User: How can a small helical binder cover a site where greasy side chains lie among charged ones and exposed loop backbone? The target is an LPP20-like lipoprotein domain from a Crocinitomicaceae bacterium.

Target sequence: MKSIKTLLIASTAIALTACNSTAPVQQSNLPEWVMMPKVENGITATECVASSNSFGIDRNMATANARVAIARQIQLKVSALDKTYRDRVDADADKKTGATFSSVSRQLTDMSLTGSQMVRSDIITIEGTPHMCVQVTLNPNKTDALLDKIIAESGRKVSANEDAVLREEFKAYKAQEELDRALYGERLTTGD

Starting minibinder: DFAFRYVEKRLKRAGKKLAKMGNSKEERRLKREARRLFRAYLKADRDLDVDRAYKVIKRIYERLNKLEQQIAQQKQRRRRQ

Here is the predicted structure of the unmutated complex.
Amino acid sequence: MKSIKTLLIASTAIALTACNSTAPVQQSNLPEWVMMPKVENGITATECVASSNSFGIDRNMATANARVAIARQIQLKVSALDKTYRDRVDADADKKTGATFSSVSRQLTDMSLTGSQMVRSDIITIEGTPHMCVQVTLNPNKTDALLDKIIAESGRKVSANEDAVLREEFKAYKAQEELDRALYGERLTTGD
Amino acid sequence: DFAFRYVEKRLKRAGKKLAKMGNSKEERRLKREARRLFRAYLKADRDLDVDRAYKVIKRIYERLNKLEQQIAQQKQRRRRQ
Repeated sequence: MKSIKTLLIASTAIALTACNSTAPVQQSNLPEWVMMPKVENGITATECVASSNSFGIDRNMATANARVAIARQIQLKVSALDKTYRDRVDADADKKTGATFSSVSRQLTDMSLTGSQMVRSDIITIEGTPHMCVQVTLNPNKTDALLDKIIAESGRKVSANEDAVLREEFKAYKAQEELDRALYGERLTTGD
Repeated sequence: DFAFRYVEKRLKRAGKKLAKMGNSKEERRLKREARRLFRAYLKADRDLDVDRAYKVIKRIYERLNKLEQQIAQQKQRRRRQ
């Protein structure tokens, strides 16, 4: 409705807008680094915990939670690569390929616990209560180098052709971002 | 991940509030929107592409903010009756 001009007539309503911190609007405008954390070519996660009486405990807890979230993201990326590899490589693809991706997943998960860094922290008000929010990032250079090292140490048996296929499939996987409409439109079985 | 858990919590909360409301034309519209957002959430939550899932979650978050305001307005209207 044409509320702006009507609000000038209703001077009591001006008091509701004079204190921006009282508006639930902040709950609708959480920072992007909280709701959609991003880093170029790396892995990142943000976690928030309700503030307690101890800033340090809250920050440490949020940091630990964010490192766990990075580990989950690594597992998802490895699972996606494993699925793509099995879908594209000849049916003769065997147990060795599966074991290689499982070994890489475990080693990359361990890296998230030791190689990730807190890059941002702040107290964010969420639904009227303060939260300690922490963003943790796994450096892209360390991720690439460690993946290469883990593959080499695992006794990798991927040929040059198979490696090229995996890299192209990974790039194509990222290019599917424009398929958001299919994600919104599909019918779902509701889980709890 | 905080963003996913927060959106899920709010979607469930909205669904509970809507389940207690009637079935006027506006209330049916609100229920349809809540169901659409919940389906989109479930799809994003199981998406192997994390970046794509985050974009969907942020879009759901923005639409959920509007839905909650509309639910609150509809509840206010019913209390006056």

Model: It has to bury nonpolar surface while giving partners to the polar groups it takes away from water. The starting design, our first template, meets the target mainly through helices 1 and 3. All structures and binding outcomes here are computational predictions, and none has been measured.

User: What does Y6I do in the binder's helix 1?

Model: This mutant is predicted to bind far more weakly. Tyr6 lies against the target's Leu30, Ile126 and Glu127 and hydrogen-bonds to that glutamate. With isoleucine, no reliable binding arrangement emerges, perhaps because it lacks both the ring's reach and the hydroxyl.

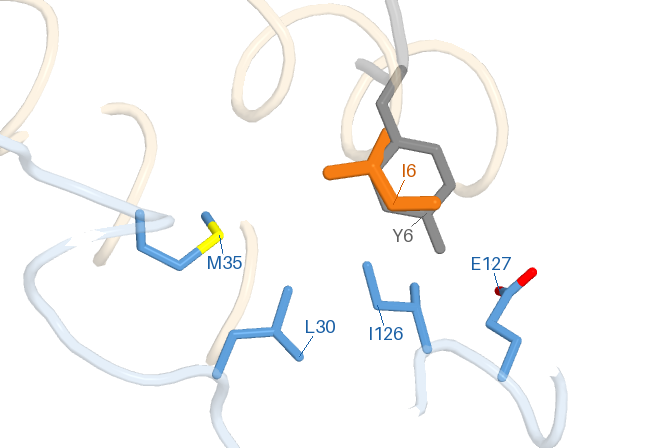
Y6I, with the old side chain gray, the new one orange, and target residues Leu30, Met35, Ile126 and Glu127 blue. The close-ups each come from a single predicted structure, whose polar contacts are dashed; the text goes by what most predictions agree on, which may be fewer bonds.

User: And F2M, a turn earlier?

Model: It ranks far lower. Phe2 nestles among the target's Val34, Glu47, Cys48 and Ile126, with a backbone hydrogen bond to Glu47. The mutant cannot be placed with confidence, suggesting that a flexible nonpolar chain is a poor substitute for a flat ring.

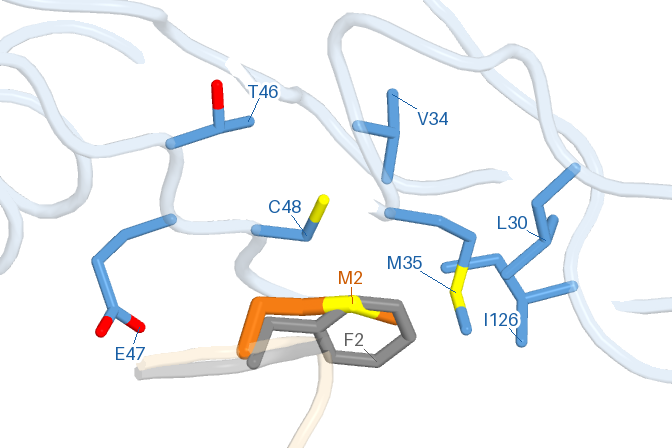
F2M with target residues Val34, Glu47, Cys48 and Ile126.

User: What about R5H/R52F, in helices 1 and 3?

Model: The pair ranks about level with the template, which stays. His5 gives up the salt bridge from Arg5 to target Glu47, while Phe52 trades a hydrogen bond to target Gln176 for packing against Lys174 and Leu179. The binder shifts and picks up other contacts, so gains and losses may cancel.

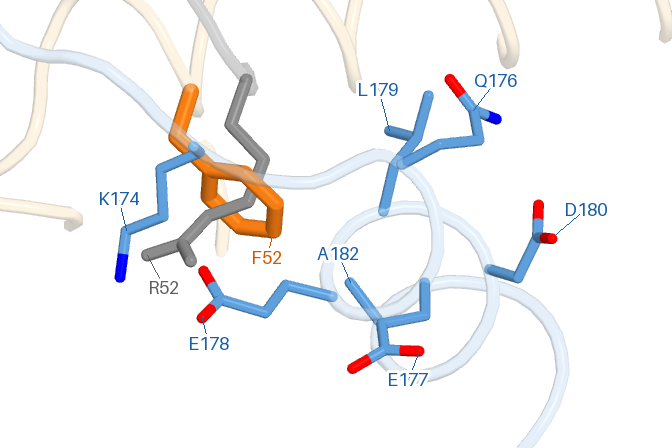
R52F with target residues Lys174, Gln176 and Leu179.

User: How does Y61W fare in helix 3?

Model: It is expected to hurt. Tyr61 rests on the target's Leu30 and Met35 and hydrogen-bonds to the backbone of Ser28 and Leu30. Tryptophan keeps the packing and reaches target Gln27, but loses those bonds, which suggests that the hydroxyl matters.

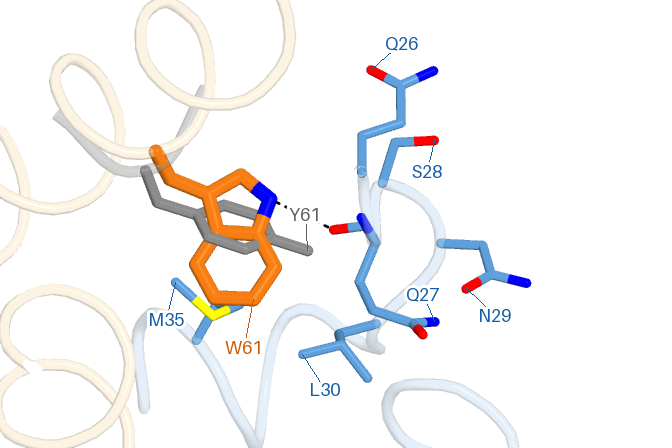
Y61W with target residues Gln27, Ser28, Leu30 and Met35.

User: And K43F in helix 2?

Model: Weaker binding is predicted. Lys43 leans on target Leu183, whereas phenylalanine meets Ala182 as the binder moves. The binder's Asp51 and Lys55 also gain contact with target Tyr173, so the contacts offer no clear reason for the drop.

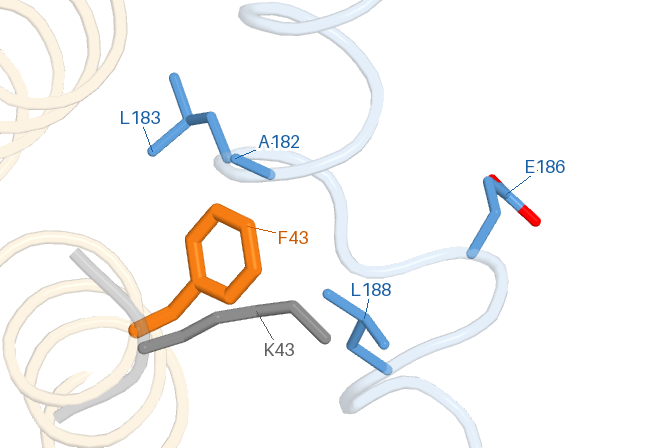
K43F with target residues Ala182 and Leu183.

User: What happens with R13K in helix 1?

Model: The mutant ranks lower. Arg13 forms a salt bridge with target Glu127, but lysine finds no lasting partner despite its equal charge. Arginine's longer reach and forked tip probably suit this gap better.

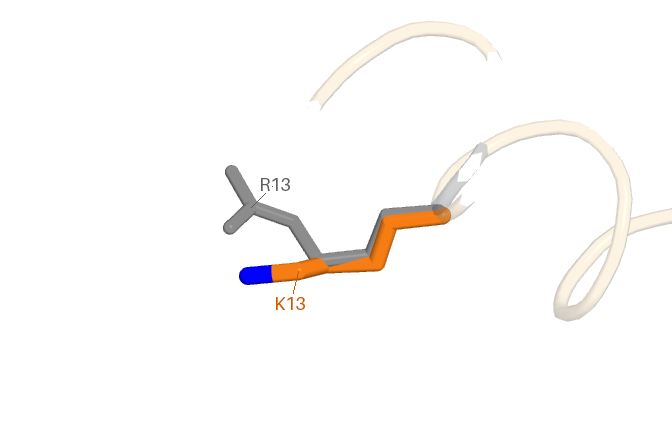
R13K, with the old binder laid onto the new pose and no target residue close enough to draw.

User: What does F2K/Y61R do?

Model: It is expected to hurt badly. Both binder rings, one beside target Val34 and Ile126 and the other on Leu30 and Met35, give way to charged chains, and no dependable complex emerges. Burying charge there is probably costly, though the blame cannot be divided between the replacements.

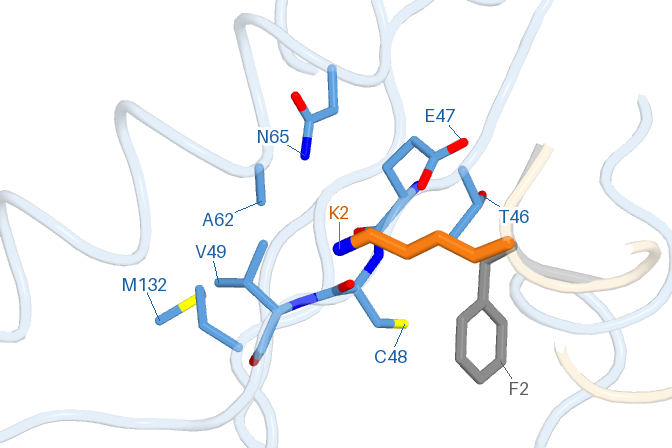
F2K, laid onto the template's pose, with target residues Thr46, Glu47 and Cys48.

User: And V56I in helix 3?

Model: Predicted binding is essentially unchanged, and the template stays. Neither side chain touches the target consistently, so the extra carbon seems to have little to do. The binder shifts, and its Leu48 leaves target Ala80.

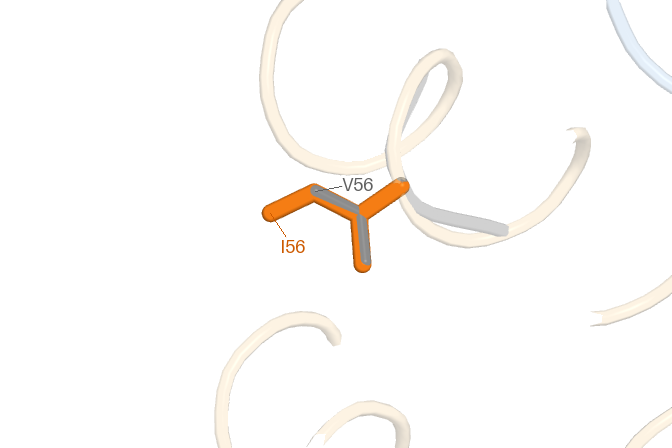
V56I, with the old binder laid onto the new pose and no target residue within drawing range.

User: How about R13T?

Model: This replacement is predicted to weaken binding. Threonine is short and neutral, and the salt bridge to target Glu127 disappears as it does with lysine. That shared loss is the likely cause in both mutants.

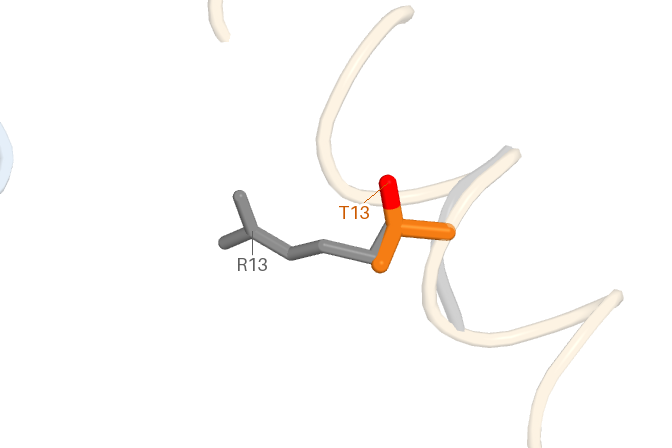
R13T, with the old binder overlaid on the new pose and no target residue near enough to show.

User: What does A3Y do in helix 1?

Model: It ranks far below the template. Ala3 sits against target Met35, and with tyrosine the binder has no convincing placement. There is probably room for a methyl group here but not for a ring.

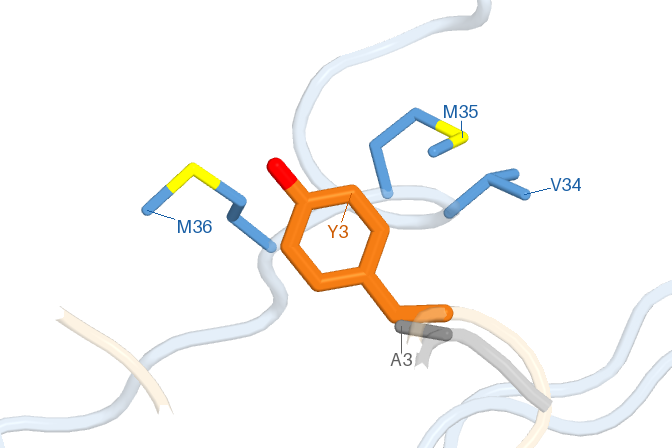
A3Y with target residues Val34, Met35 and Met36.

User: And F2W?

Model: This mutant is predicted to bind more tightly and becomes the template. Trp2 keeps the phenylalanine's contacts with target Val34, Glu47, Cys48 and Ile126, including the backbone hydrogen bond, and adds Leu30. The larger ring plausibly fills the hollow more completely while keeping the flat shape that methionine lacks.

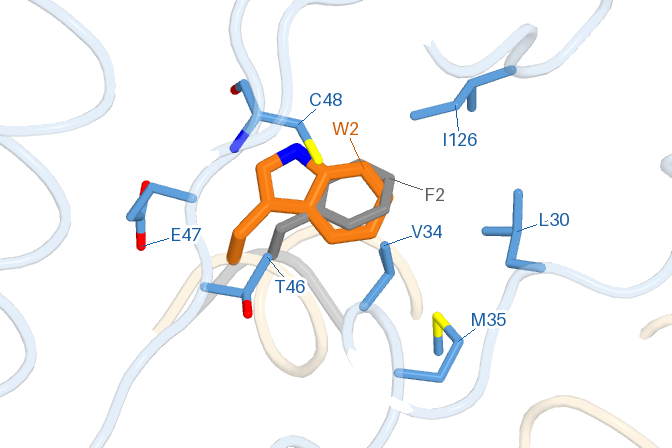
F2W with target residues Leu30, Val34, Glu47, Cys48 and Ile126.

User: What does R10H do in helix 1 of that template?

Model: It ranks much lower. Arg10 only grazes target Glu127, while histidine packs against it and forms a hydrogen bond, and binder Lys9 gains a salt bridge to it. However, Tyr6 loses its hold on that glutamate, and Tyr61 loses its bond to the target's Ser28 backbone. The new contacts seem to displace more valuable ones.

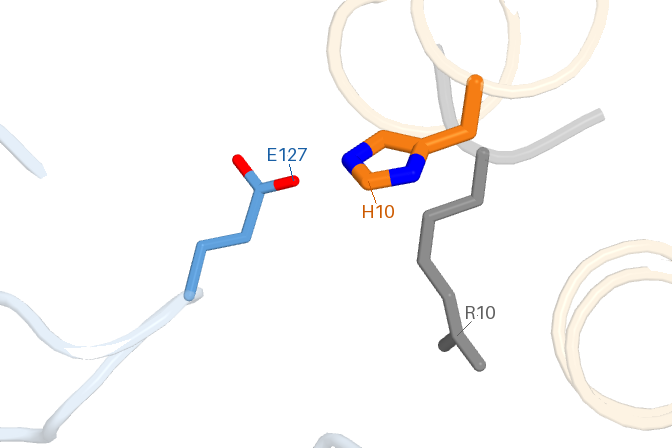
R10H with target residue Glu127.

User: How does V50Y fare, at the start of helix 3?

Model: It is expected to hurt. Valine and tyrosine both lie against the target's Gln73 and Leu76, so the contacts alone do not explain it. The binder shifts, possibly to accommodate the bulk.

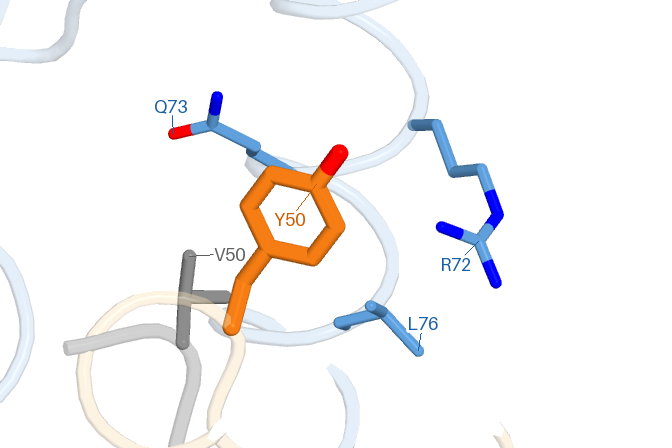
V50Y with target residues Arg72, Gln73 and Leu76.

User: And V50S?

Model: Predicted binding is weaker here too. Serine keeps target Gln73 but loses Leu76. Together, the two mutants suggest that this spot prefers a compact nonpolar side chain.

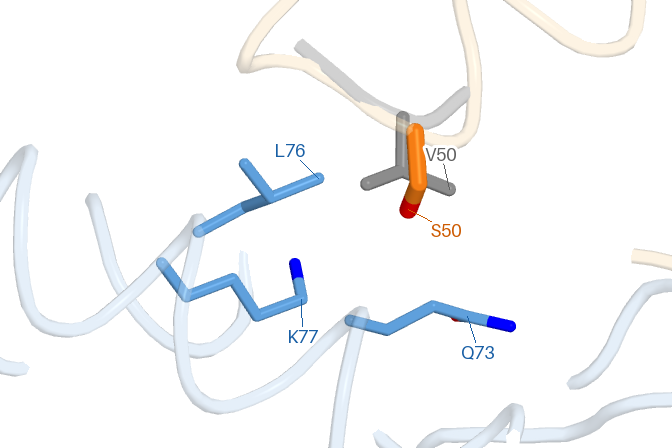
V50S with target residues Gln73, Leu76 and Lys77.

User: What about Y54P, a turn further along?

Model: The mutant ranks lower. Tyr54 covers the target's Met36 and Pro37, while proline reaches only Met36. Proline also lacks the backbone hydrogen that a helix uses for bonding, so it may distort helix 3.

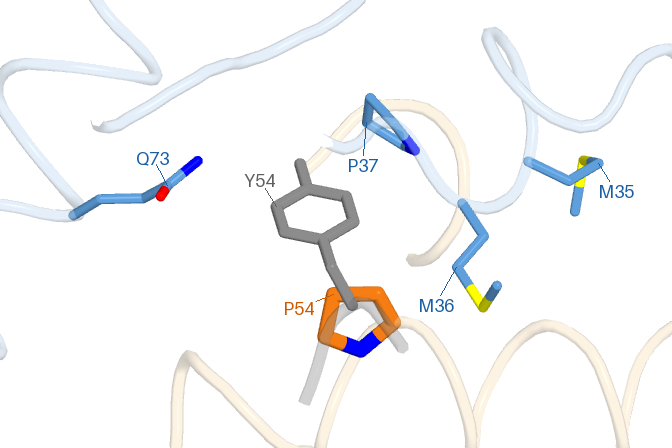
Y54P with target residues Met36 and Pro37.

User: What does D49N do in the loop before helix 3?

Model: It is expected to help, and this mutant becomes the template. Once Trp2 is in place, Asp49 has no persistent target contact, and neither does asparagine. Removing the negative charge might alter the loop or the way the binder settles, but the contacts do not reveal a cause.

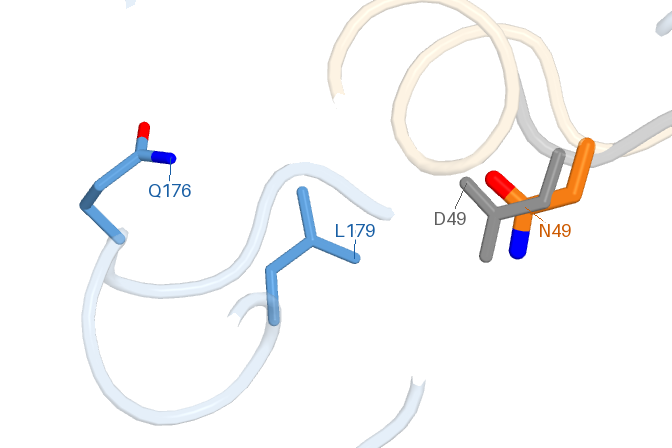
D49N with target residues Gln176 and Leu179.

User: And Y61Q?

Model: Much weaker binding is predicted. Glutamine still touches target Met35, but loses the packing on Leu30 and the hydrogen bonds to the Ser28 and Leu30 backbone. Tryptophan keeps the packing and costs less on its own template, which suggests that ring and hydroxyl both contribute.

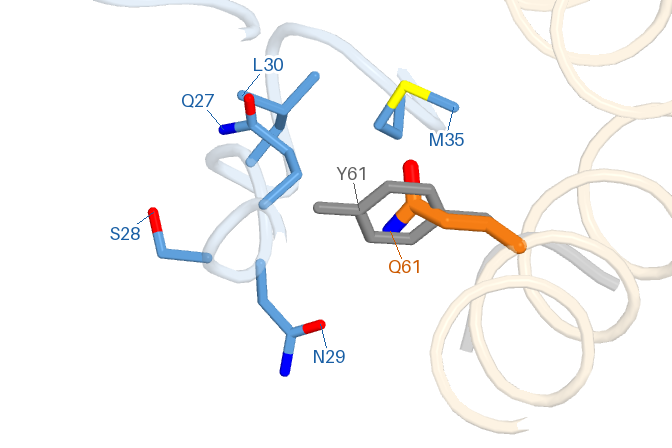
Y61Q with target residues Ser28, Leu30 and Met35.

User: What happens with D51E/R52F in helix 3?

Model: The pair ranks higher and is carried forward. Asp51 touches target Tyr173 and hydrogen-bonds to its backbone, whereas the longer Glu51 forms a salt bridge with target Lys77 and rests on Ala172. Arg52 has no stable partner in this template, but Phe52 lies against target Asp180 and Tyr184. Binder Leu48 also gains target Leu76 as the pose adjusts. Neither replacement appears alone, and R52F with R5H makes no net difference, so the credit belongs to the pair.

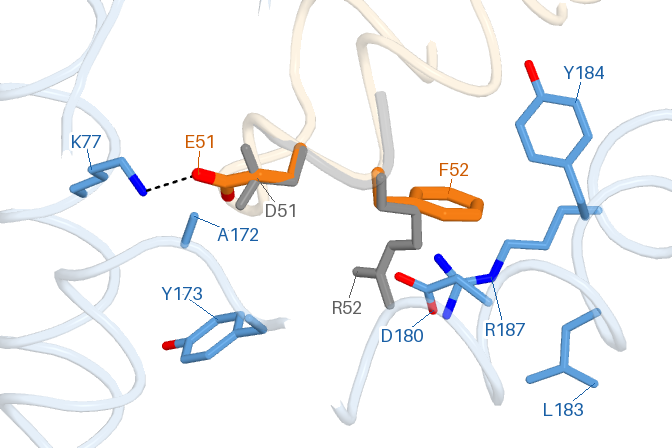
D51E/R52F with target residues Lys77, Ala172, Tyr173, Asp180 and Tyr184.

User: Which design comes out best overall?

Model: The one carrying F2W/D49N/D51E/R52F. It ranks far above the start, and its interface is predicted with confidence.

Final sequence: DWAFRYVEKRLKRAGKKLAKMGNSKEERRLKREARRLFRAYLKADRDLNVEFAYKVIKRIYERLNKLEQQIAQQKQRRRRQ

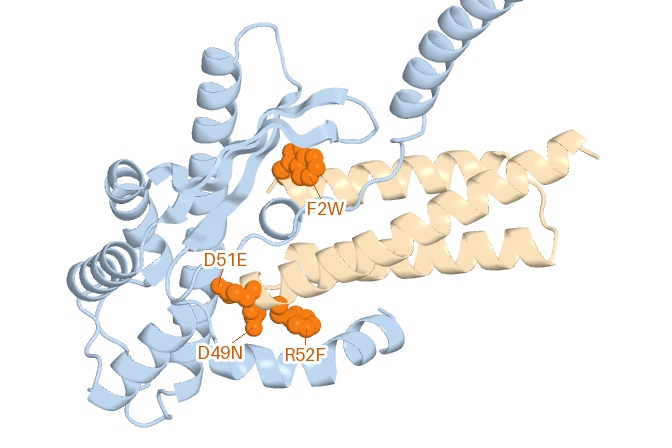
The whole final complex, with the target pale blue, the binder pale orange, and side chains that differ from the start as orange spheres.

User: So what does this target want from a binder?

Model: The predictions favor aromatic rings around the target's Leu30, Val34, Met35 and Ile126. That means tryptophan at binder position 2 and tyrosines at 6 and 61, which add hydrogen bonds to target Glu127 and the Leu30 backbone. They also favor a small Ala3, a compact nonpolar Val50, and Tyr54 over the target's Met36 and Pro37.

Around that core, the modelled charges are complementary. Binder Arg5 pairs with target Glu47, and Arg10 and Arg13 with Glu127. Along helix 3, the favored combination is Glu51 facing target Lys77 and Phe52 against Tyr184, with a neutral Asn49 in the preceding loop.

The predictions argue against removing the core rings, adding bulk at positions 3 or 50, making position 50 small and polar, putting proline at 54 or phenylalanine at 43, and shortening the arginines at 10 and 13. They also caution against gaining a new contact at the expense of the tyrosines' hydrogen bonds.